The target was the small ribosomal subunit protein bS6 from Chloroflexota, or possibly one domain of it. Its binding site spread across a β-sheet, a neighbouring helix and nearby loops, where hydrophobic side chains lay among charged ones.

Target sequence: MKRYELMWIIGGLLDDQAAEESLSNVTKSISLPKKSKITKAEIWAKRKLSYIINNFEEGTYFLADIEAEPESIIQLENILKENVSVIRHLITIKEKFKPYKVSTK

The starting design was a 75-residue minibinder: GPSKKIILKEEDGKAFVYVDGRKYDISDPNYSSVYINMYLLENFSSEQIEIFREKAIKVFLDGPEALEDVELIAN

Computed backbone of the complex, before any changes:
């Protein structure tokens, strides 16, 4: 398992109840048994988009920490792409983990 | 061997990542992070990965034209 940060945007300004329901539904859809686990999830912001996405001028932003098998990330991205309410997503590696390269001279 | 590098560059209203002879549009809704994240993990320091992450997040939040071009060269 590696650690990732997931951000996504739902089109429109969701009220608090709708945002919590959307958060629950999205996190359930990407919690794959033995492959991925949401460790933290929150509604991050409700704001005007800096650019128009799918004819939305405003969006509800979400942030999650996820532990996932690297092989499952493509499946998570496909789930998010297929969710018609999710107008944009980004998964970044959060794991402070690099190949150690000997640079001694 | 030659040093590995990754270039983030704004061109024509799009945010591109150039890596290993490949070109990815990270502002494209069909963008997949899988190859780029693995390339970063295998070749770059934690500080360089954070620089890439901050730039990608900035494009995600503010759009492609907010990208400040950067070149990262593996140590």
């Amino acid at each position: 398992m590696k650690r990732y940060e997931l951000m996504w945007i739902i089109g429109g300004l969701l009220d608090d109840q709708a945002a919590e329901e959307s958060l629950s539904n999205v996190t359930k859809s990407i919690s794959l048994p033995k492959k991925s686990k949401i460790t933290k999830a929150e509604i991050w912001a409700k704001r005007k988009l800096s650019y128009i996405i799918n004819n939305f001028e405003e969006g509800t932003y979400f942030l999650a920490d996820i532990e996932a098998e690297p092989e499952s990330i493509i499946q998570l991205e496909n789930i998010l792409k297929e969710n018609v309410s999710v107008i944009r997503h980004l998964i970044t590696i959060k794991e402070k983990f690099k190949p150690y390269k000997v640079s001694t001279k | 061997g030659p040093s590995k590098k990754i270039i983030l560059k704004e061109e024509d209203g799009k945010a591109f990542v150039y890596v290993d002879g490949r070109k990815y549009d990270i502002s494209d809704p069909n963008y997949s992070s899988v190859y780029i994240n693995m390339y970063l993990l295998e070749n770059f320091s934690s500080e360089q990965i954070e620089i890439f992450r901050e730039k990608a997040i900035k494009v995600f939040l503010d759009g492609p034209e907010a990208l400040e071009d950067v070149e990262l060269i593996a140590n």

All structures and binding effects described here were predicted computationally, and none is an experimental result.

At the start, the binder's first helix rested Val34 against target Ile73 and Ile74, and Asn37 and Leu41 against target Ile93. Its second helix crossed the sheet, placing Ile57, Phe60 and Leu61 around target Met7, while binder Arg53 formed a salt bridge with target Glu5. Each trial introduced mutations into the current lead, the best binder design up to that point.

## Trial 1: positions 30, 32, 63

The first variant had glutamine in place of Asn30, aspartate in place of Ser32 and valine in place of Gly63, all in loops. Predicted binding was weaker, and the starting design was kept. Asn30 had formed a backbone hydrogen bond to target Lys81, and Ser32 a hydrogen bond to target Glu77. The variant could not be placed reliably on the target, although repulsion between Asp32 and that glutamate was a plausible cause.

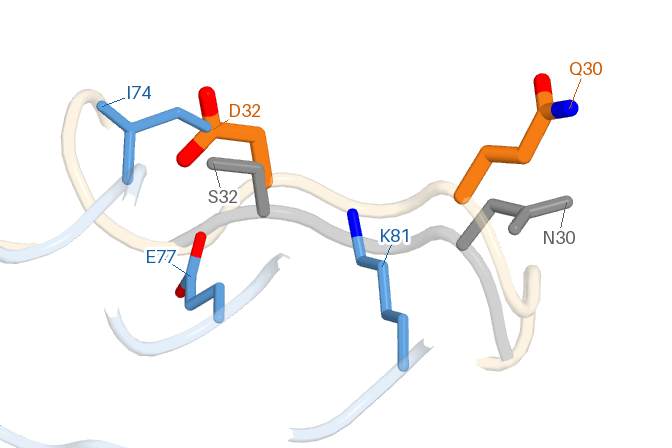
Asp32 and Gln30 are overlaid on the earlier pose near target Ile74, Glu77 and Lys81, with old side chains gray, new ones orange and target residues blue. In every panel, a dashed line is a polar contact in that particular model; some don't hold up in repeat predictions, and the text doesn't count them.

## Trial 2: positions 34, 46

With methionine in place of Val34 and aspartate in place of Ser46, the binder underperformed in silico. Val34 had lain against target Ile73 and Ile74, and Ser46, in the second helix, against target Lys96. No dependable complex emerged. Methionine may have been too long for the space beside the target helix.

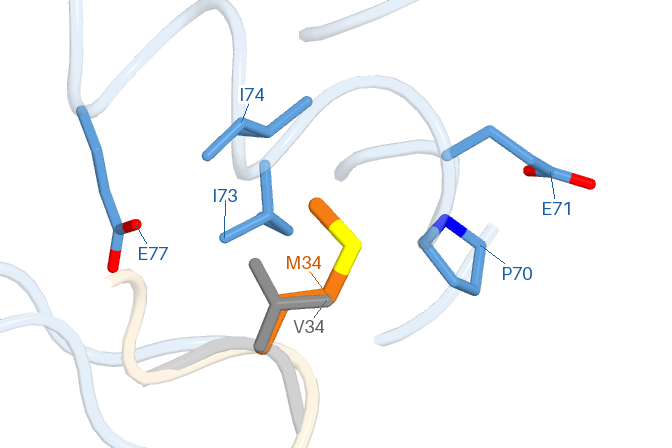
Methionine in place of Val34 is overlaid on the earlier pose near target Pro70, Ile73 and Ile74.

## Trial 3: positions 31, 41, 60

Aspartate in place of Tyr31, isoleucine in place of Leu41 and glutamate in place of Phe60 decreased predicted affinity. Phe60 had nestled among target Met7, Trp8, Ile9, Tyr61, Arg88, His89 and Leu90. Burying a carboxylate in this largely nonpolar patch would probably be costly, but the variant's binding geometry was uncertain and the other mutations could have contributed.

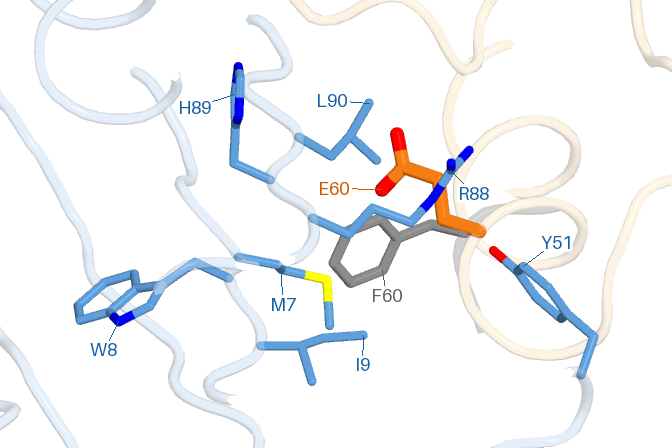
Glutamate in place of Phe60 is overlaid on the earlier pose near target Met7, Ile9 and Leu90.

## Trial 4: positions 42, 46, 60

This trial combined methionine in place of Glu42 with tyrosine in place of both Ser46 and Phe60. The predicted effect was negative, with no trustworthy bound structure. Glu42 had made no lasting contact, which pointed toward the tyrosines. One may have crowded target Lys96, or the other may have pushed an unpaired hydroxyl into the patch around target Met7.

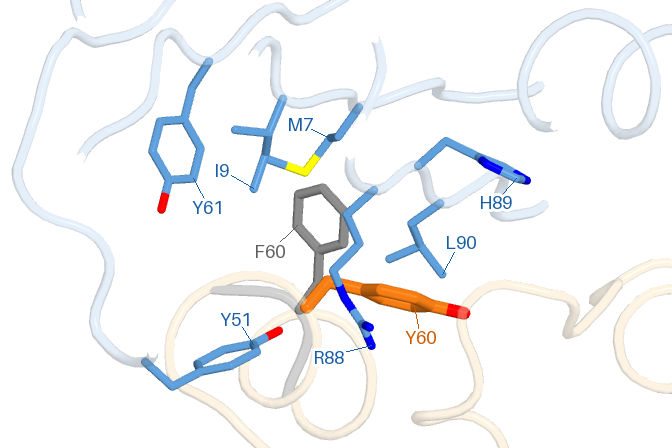
Tyrosine in place of Phe60 is overlaid on the earlier pose near target Met7, Ile9 and Tyr61.

## Trial 5: positions 41, 61

Given phenylalanine in place of Leu41 and arginine in place of Leu61, the binder showed reduced predicted binding. Leu41 had touched target Ile93, while Leu61 had covered target Met7, Trp44 and Tyr61. The new contacts could not be established, but added bulk and charge may have spoiled this hydrophobic packing.

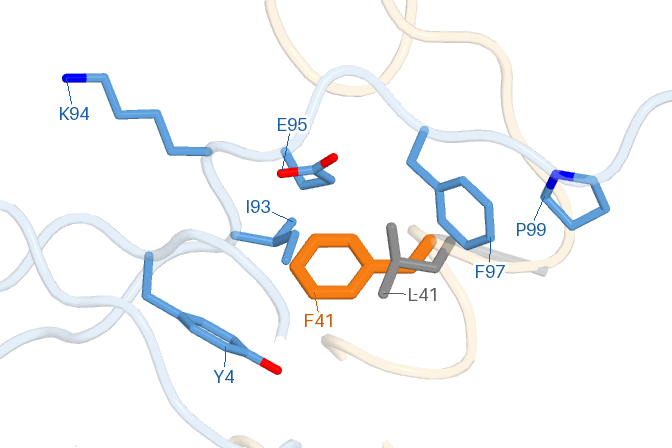
Phenylalanine in place of Leu41 is overlaid on the earlier pose near target Tyr4 and Ile93.

## Trial 6: positions 26, 37, 45

Valine in place of Ile26, glutamate in place of Asn37 and alanine in place of Ser45 left predicted binding essentially unchanged. Glu37 reached target Thr92 as well as Ile93 and hydrogen-bonded to the latter's backbone. Binder Asp62 gained a backbone hydrogen bond to target Ser50, whereas position 26 lost its own to target Arg88. Gains and losses perhaps cancelled, and the starting design remained the current lead.

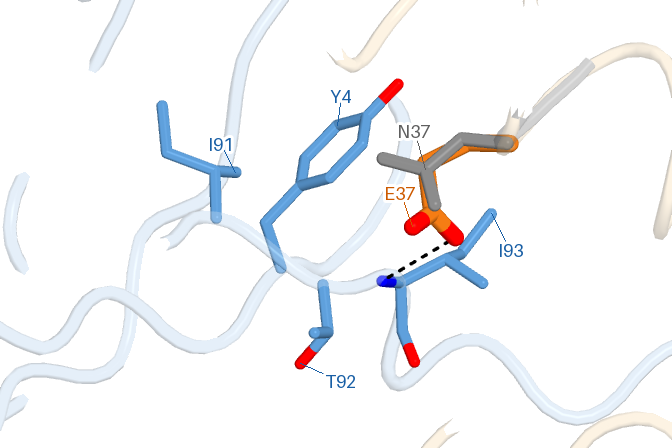
Glutamate in place of Asn37 is shown with target Thr92 and Ile93.

## Trial 7: positions 32, 37, 56

The next variant carried threonine in place of Ser32, leucine in place of Asn37 and glutamine in place of Ala56. Predicted affinity increased greatly, and it became the current lead.

Where Asn37 had met only target Ile93, Leu37 lay against target Tyr4, Ile91, Thr92 and Ile93. Gln56 extended from the second helix to target Leu90 and Thr92, whereas alanine had merely grazed the former. Thr32 traded serine's hydrogen bond to target Glu77 for one to target Lys81 and touched target Ile74. Binder Ser33 lost its hydrogen bond to the target Ile91 backbone. Fuller burial of the sheet's nonpolar surface probably outweighed that loss, although no mutation could be credited alone.

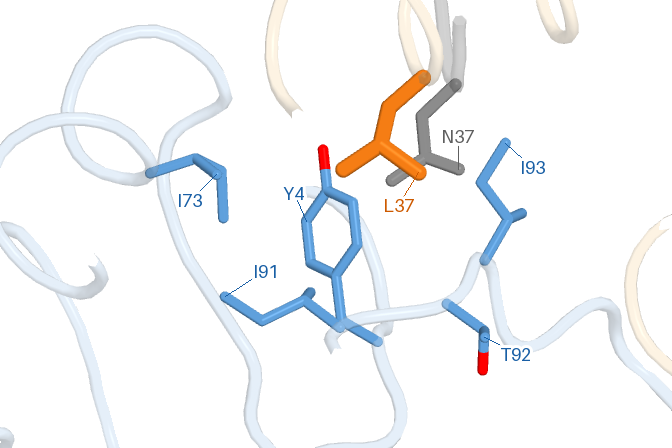
Leucine in place of Asn37 is shown with target Tyr4, Ile91, Thr92 and Ile93.

## Trial 8: positions 38, 52

With leucine in place of Met38 and tyrosine in place of Phe52, predicted binding was much weaker. Met38 had rested on target Pro70, while Phe52 had no persistent target contact. The new complex was poorly defined. Leucine may have lacked methionine's reach, or tyrosine may have disturbed the binder's own packing.

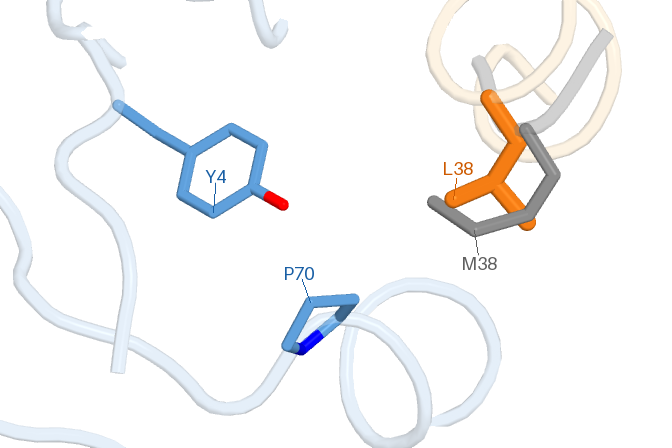
Leucine in place of Met38 appears beside target Tyr4 and Pro70.

## Trial 9: positions 37, 47, 53

A variant with methionine in place of both Leu37 and Arg53, and arginine in place of Glu47, underperformed badly in silico. It had no reliable placement. Arg53 had paired with target Glu5 and hydrogen-bonded to target Thr92, polar roles that methionine could not fill. That loss offered a likely explanation, as did a poorer fit of Met37 near target Tyr4.

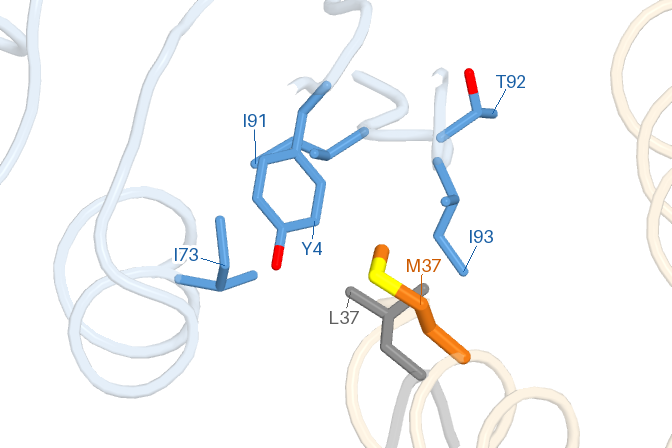
Methionine in place of Leu37 appears with target Tyr4, Ile91 and Ile93.

## Trial 10: positions 45, 52

Threonine in place of Ser45 and tyrosine in place of Phe52 reduced predicted binding. Neither position consistently touched the target before or after. Elsewhere, binder Ser46 gained contact with target Phe97, but binder Leu37 and Gln56 both lost contact with target Thr92. The effect therefore seemed indirect, perhaps a shift in how the helices sat.

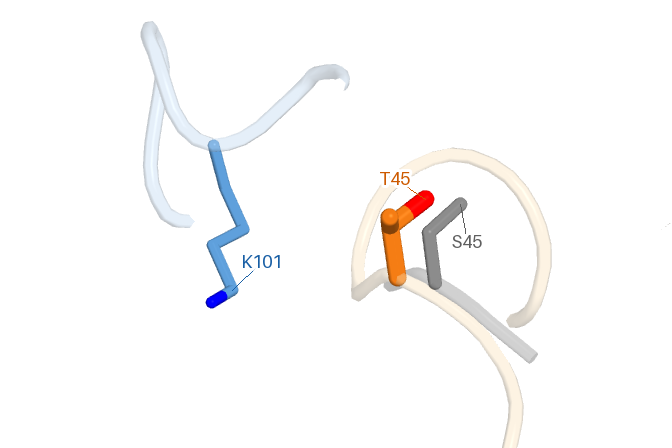
Threonine in place of Ser45 is drawn with target Lys101.

## Trial 11: positions 32, 60, 62

The mutations were tryptophan in place of Thr32, leucine in place of Phe60 and tyrosine in place of Asp62. Predicted affinity decreased sharply, and the bound arrangement was uncertain. Tyrosine could not preserve Asp62's salt bridge with target Arg47. Leucine may also have underfilled the patch around target Met7, and tryptophan may have crowded target Ile74 and Lys81.

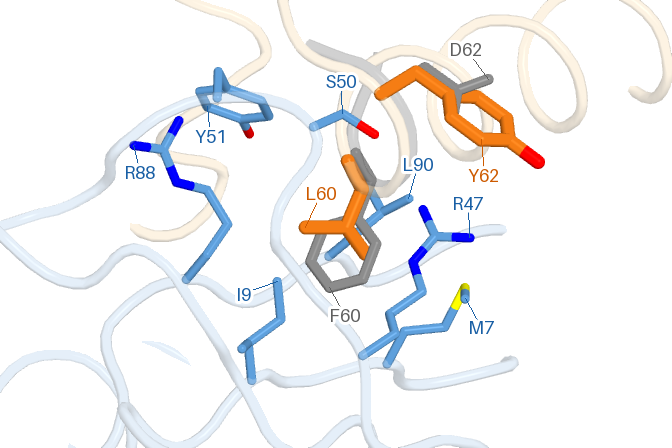
The new Leu60 and Tyr62 are overlaid on the earlier pose near target Met7, Arg47 and Leu90.

## Trial 12: positions 33, 53, 60

Valine in place of Ser33 was joined by methionine in place of Arg53 and tyrosine in place of Phe60. The predicted effect was strongly negative. No convincing complex was obtained, but the side chains that had bonded to target Glu77, Glu5 and Thr92 were gone. Losing polar anchors on both helices could have explained the result, whatever tyrosine contributed.

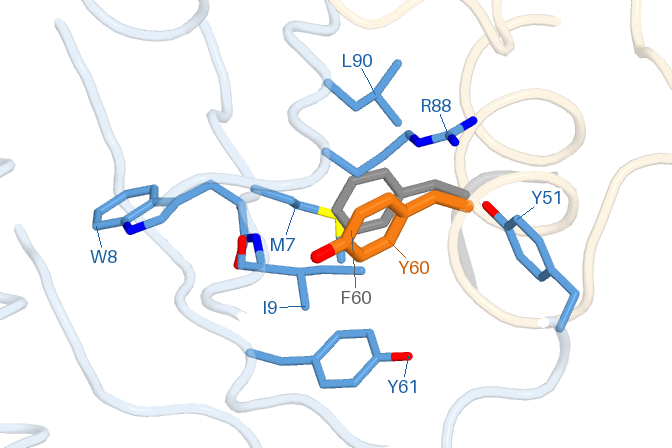
Tyrosine in place of Phe60 is overlaid on the earlier pose near target Met7, Trp8 and Tyr61.

## Trial 13: positions 32, 41, 49

With serine in place of Thr32, phenylalanine in place of Leu41 and histidine in place of Ile49, predicted binding was greatly reduced. Leu41 and Ile49 had converged on target Ile93 from separate helices. Rigid rings, one of them polar, may have fitted poorly there, although the modelled complex was too uncertain to show it.

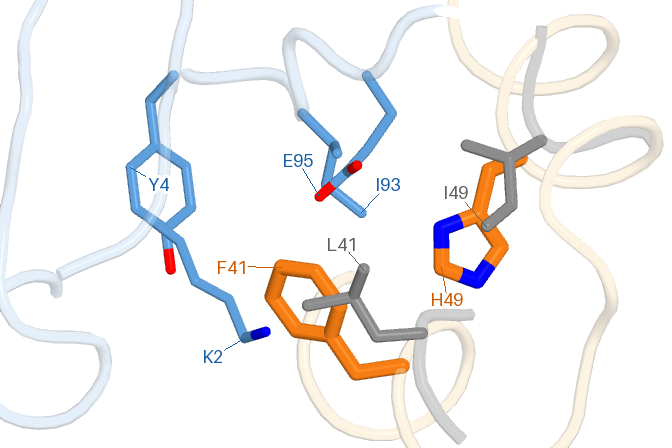
The new Phe41 and His49 appear with target Tyr4, Ile93 and Glu95.

## Trial 14: positions 31, 32, 60

Glutamate in place of Tyr31, tyrosine in place of Thr32 and methionine in place of Phe60 made predicted binding far weaker. The binder adopted a different orientation. Both loop positions lost their hydrogen bonds to target Lys81, and Met60 lay on target Tyr4, Thr92 and Ile93, away from phenylalanine's former site. The ring and loop together had presumably helped to position the binder.

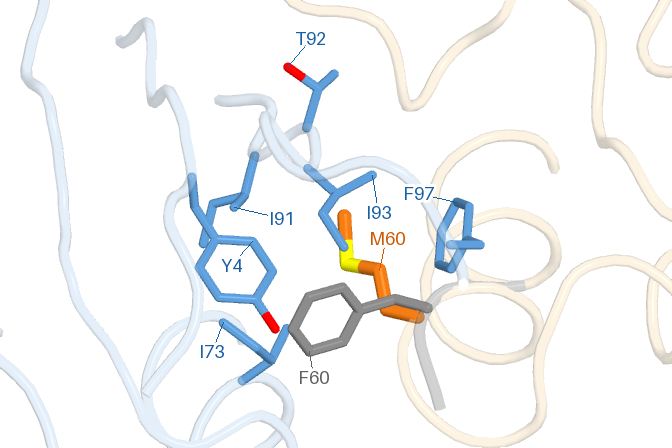
Methionine in place of Phe60 appears near target Tyr4, Thr92 and Ile93, with the old binder overlaid on the new pose.

## Trial 15: positions 10, 34, 70

This variant had arginine in place of Glu10 and alanine in place of both Val34 and Val70. It outperformed the current lead in silico and replaced it.

Ala34 kept valine's contacts with target Ile73 and Ile74 and added a backbone hydrogen bond to target Glu77. Binder Pro29, Tyr31 and Thr32 settled against target Ile53, Leu90 and Glu77, respectively, although Thr32 lost its bond to target Lys81 and Phe60 its contact with target Trp8. A smaller residue at 34 may have allowed a closer approach, consistent with the methionine result in trial 2. Strand positions 10 and 70 made no regular target contact, but could have acted indirectly.

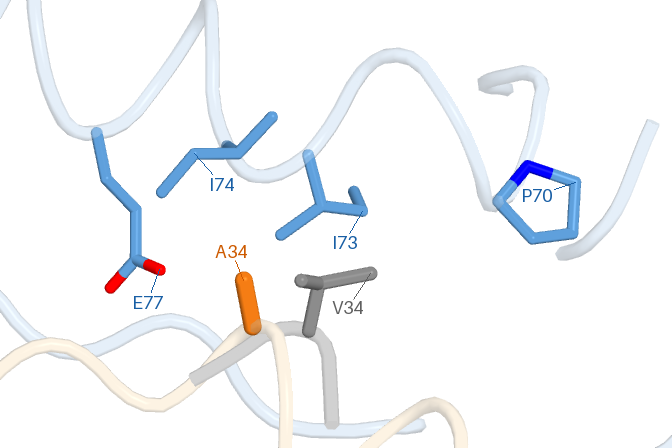
Alanine in place of Val34 is shown with target Ile73, Ile74 and Glu77.

## Trial 16: positions 37, 56, 60

Valine in place of Leu37, histidine in place of Gln56 and isoleucine in place of Phe60 caused a large decrease in predicted affinity. Together, the former residues had covered the target strand from Arg88 to Ile93. The variant found no well-defined binding mode, possibly because the smaller, β-branched valine and isoleucine could not span that surface.

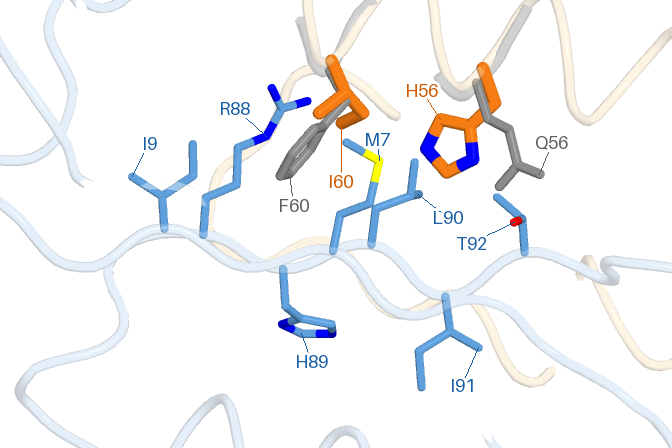
The new Ile60 and His56 are overlaid on the earlier pose near target Met7, Leu90 and Thr92.

## Trial 17: positions 35, 60

With aspartate in place of Tyr35 and tryptophan in place of Phe60, predicted binding was improved, and both mutations passed into the current lead.

Trp60 retained phenylalanine's contacts, regained target Trp8 and added a hydrogen bond to the backbone of target His89, while binder Leu61 lost a backbone hydrogen bond to target Arg47. Indole offers a broad face and a ring NH donor, a combination absent from the other residues tried here, including tyrosine, whose donor projects from its tip. This probably suited a hydrophobic patch bordered by exposed backbone. Position 35, in the first helix, stayed off the interface, but its contribution was not tested separately.

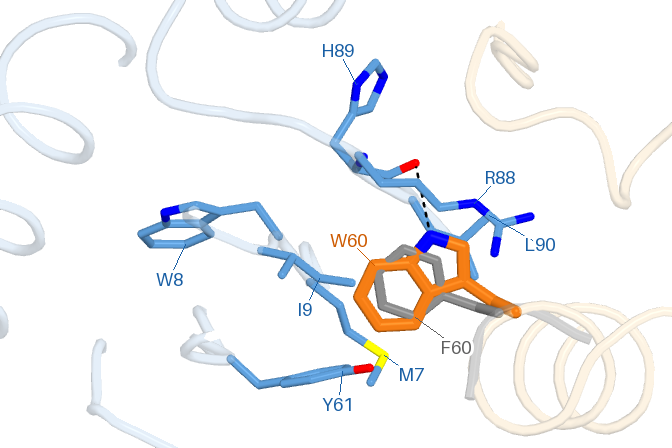
Tryptophan in place of Phe60 is shown with target Met7, Trp8, Arg88 and His89.

## Trial 18: positions 37, 53

Tyrosine in place of Leu37 and leucine in place of Arg53 had a strongly negative predicted effect. The variant's contacts could not be assigned with confidence. Tyrosine may have been too large for the space by target Tyr4 and Ile91, and leucine could not maintain the salt bridge with target Glu5.

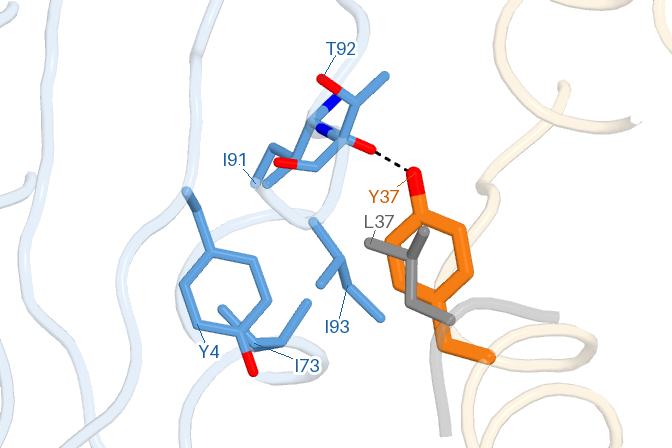
Tyrosine in place of Leu37 appears with target Tyr4, Ile91 and Ile93.

## Trial 19: positions 28, 31, 40

The binder received arginine in place of Asp28, glutamine in place of Tyr31 and methionine in place of Leu40. Predicted binding was much weaker, and the binder sat differently. Position 31 lost target Leu90, position 40 moved there from target Ile93, and Arg28 met target Lys96. Asp28 had lain near target Arg88, so charge repulsion and lost aromatic packing may have disfavored the earlier orientation.

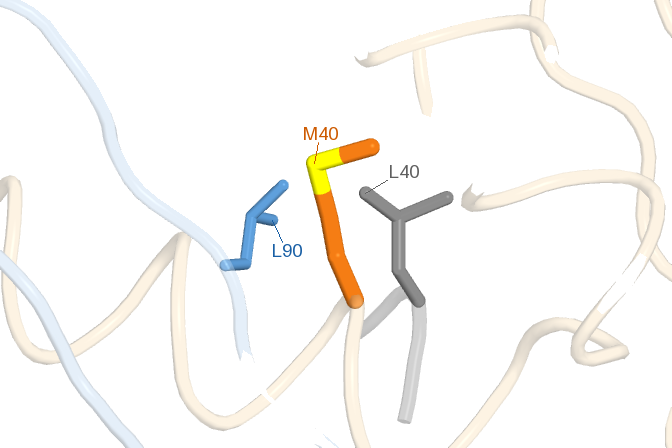
Methionine in place of Leu40 appears near target Leu90, with the old binder overlaid on the new pose.

## The resulting design

The best design was the variant from trial 17, which also carried the mutations of trials 7 and 15. It differed from the start by Arg10, Thr32, Ala34, Asp35, Leu37, Gln56, Trp60 and Ala70. Its predicted binding was far stronger, and its interface was modelled with confidence.

Final sequence: GPSKKIILKREDGKAFVYVDGRKYDISDPNYTSADILMYLLENFSSEQIEIFREKQIKVWLDGPEALEDAELIAN

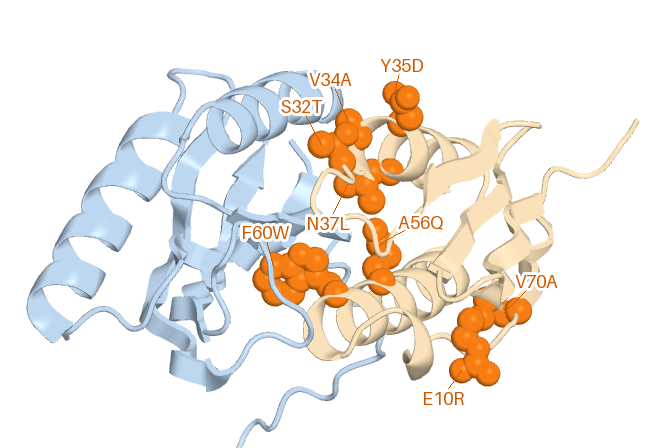
The final complex shows the target in pale blue and the binder in pale orange, with side chains that differ from the start as orange spheres.

## What the predictions favored

The predictions favored close hydrophobic coverage of the target sheet, centred on tryptophan at binder position 60, near target Met7 and His89, and leucine at 37, near target Tyr4 and Ile91. Binder Gln56 covered target Leu90 and Thr92 between them. Aliphatic residues at 40, 41 and 49 surrounded target Ile93, binder Met38 met target Pro70, and binder Leu61 lay on target Trp44 and Tyr61. Against the target helix, small binder residues were preferred: Thr32, Ser33 and Ala34. Arginine at 53 and aspartate at 62 complemented target Glu5 and Arg47.

Variants fared worse in silico when they carried a charged, aliphatic or tyrosine side chain at 60, added bulk at 32, 34 or 41, replaced Leu37, or removed either salt bridge. Because mutations were always tested in groups, these preferences remained inferences from the computed contacts and outcomes.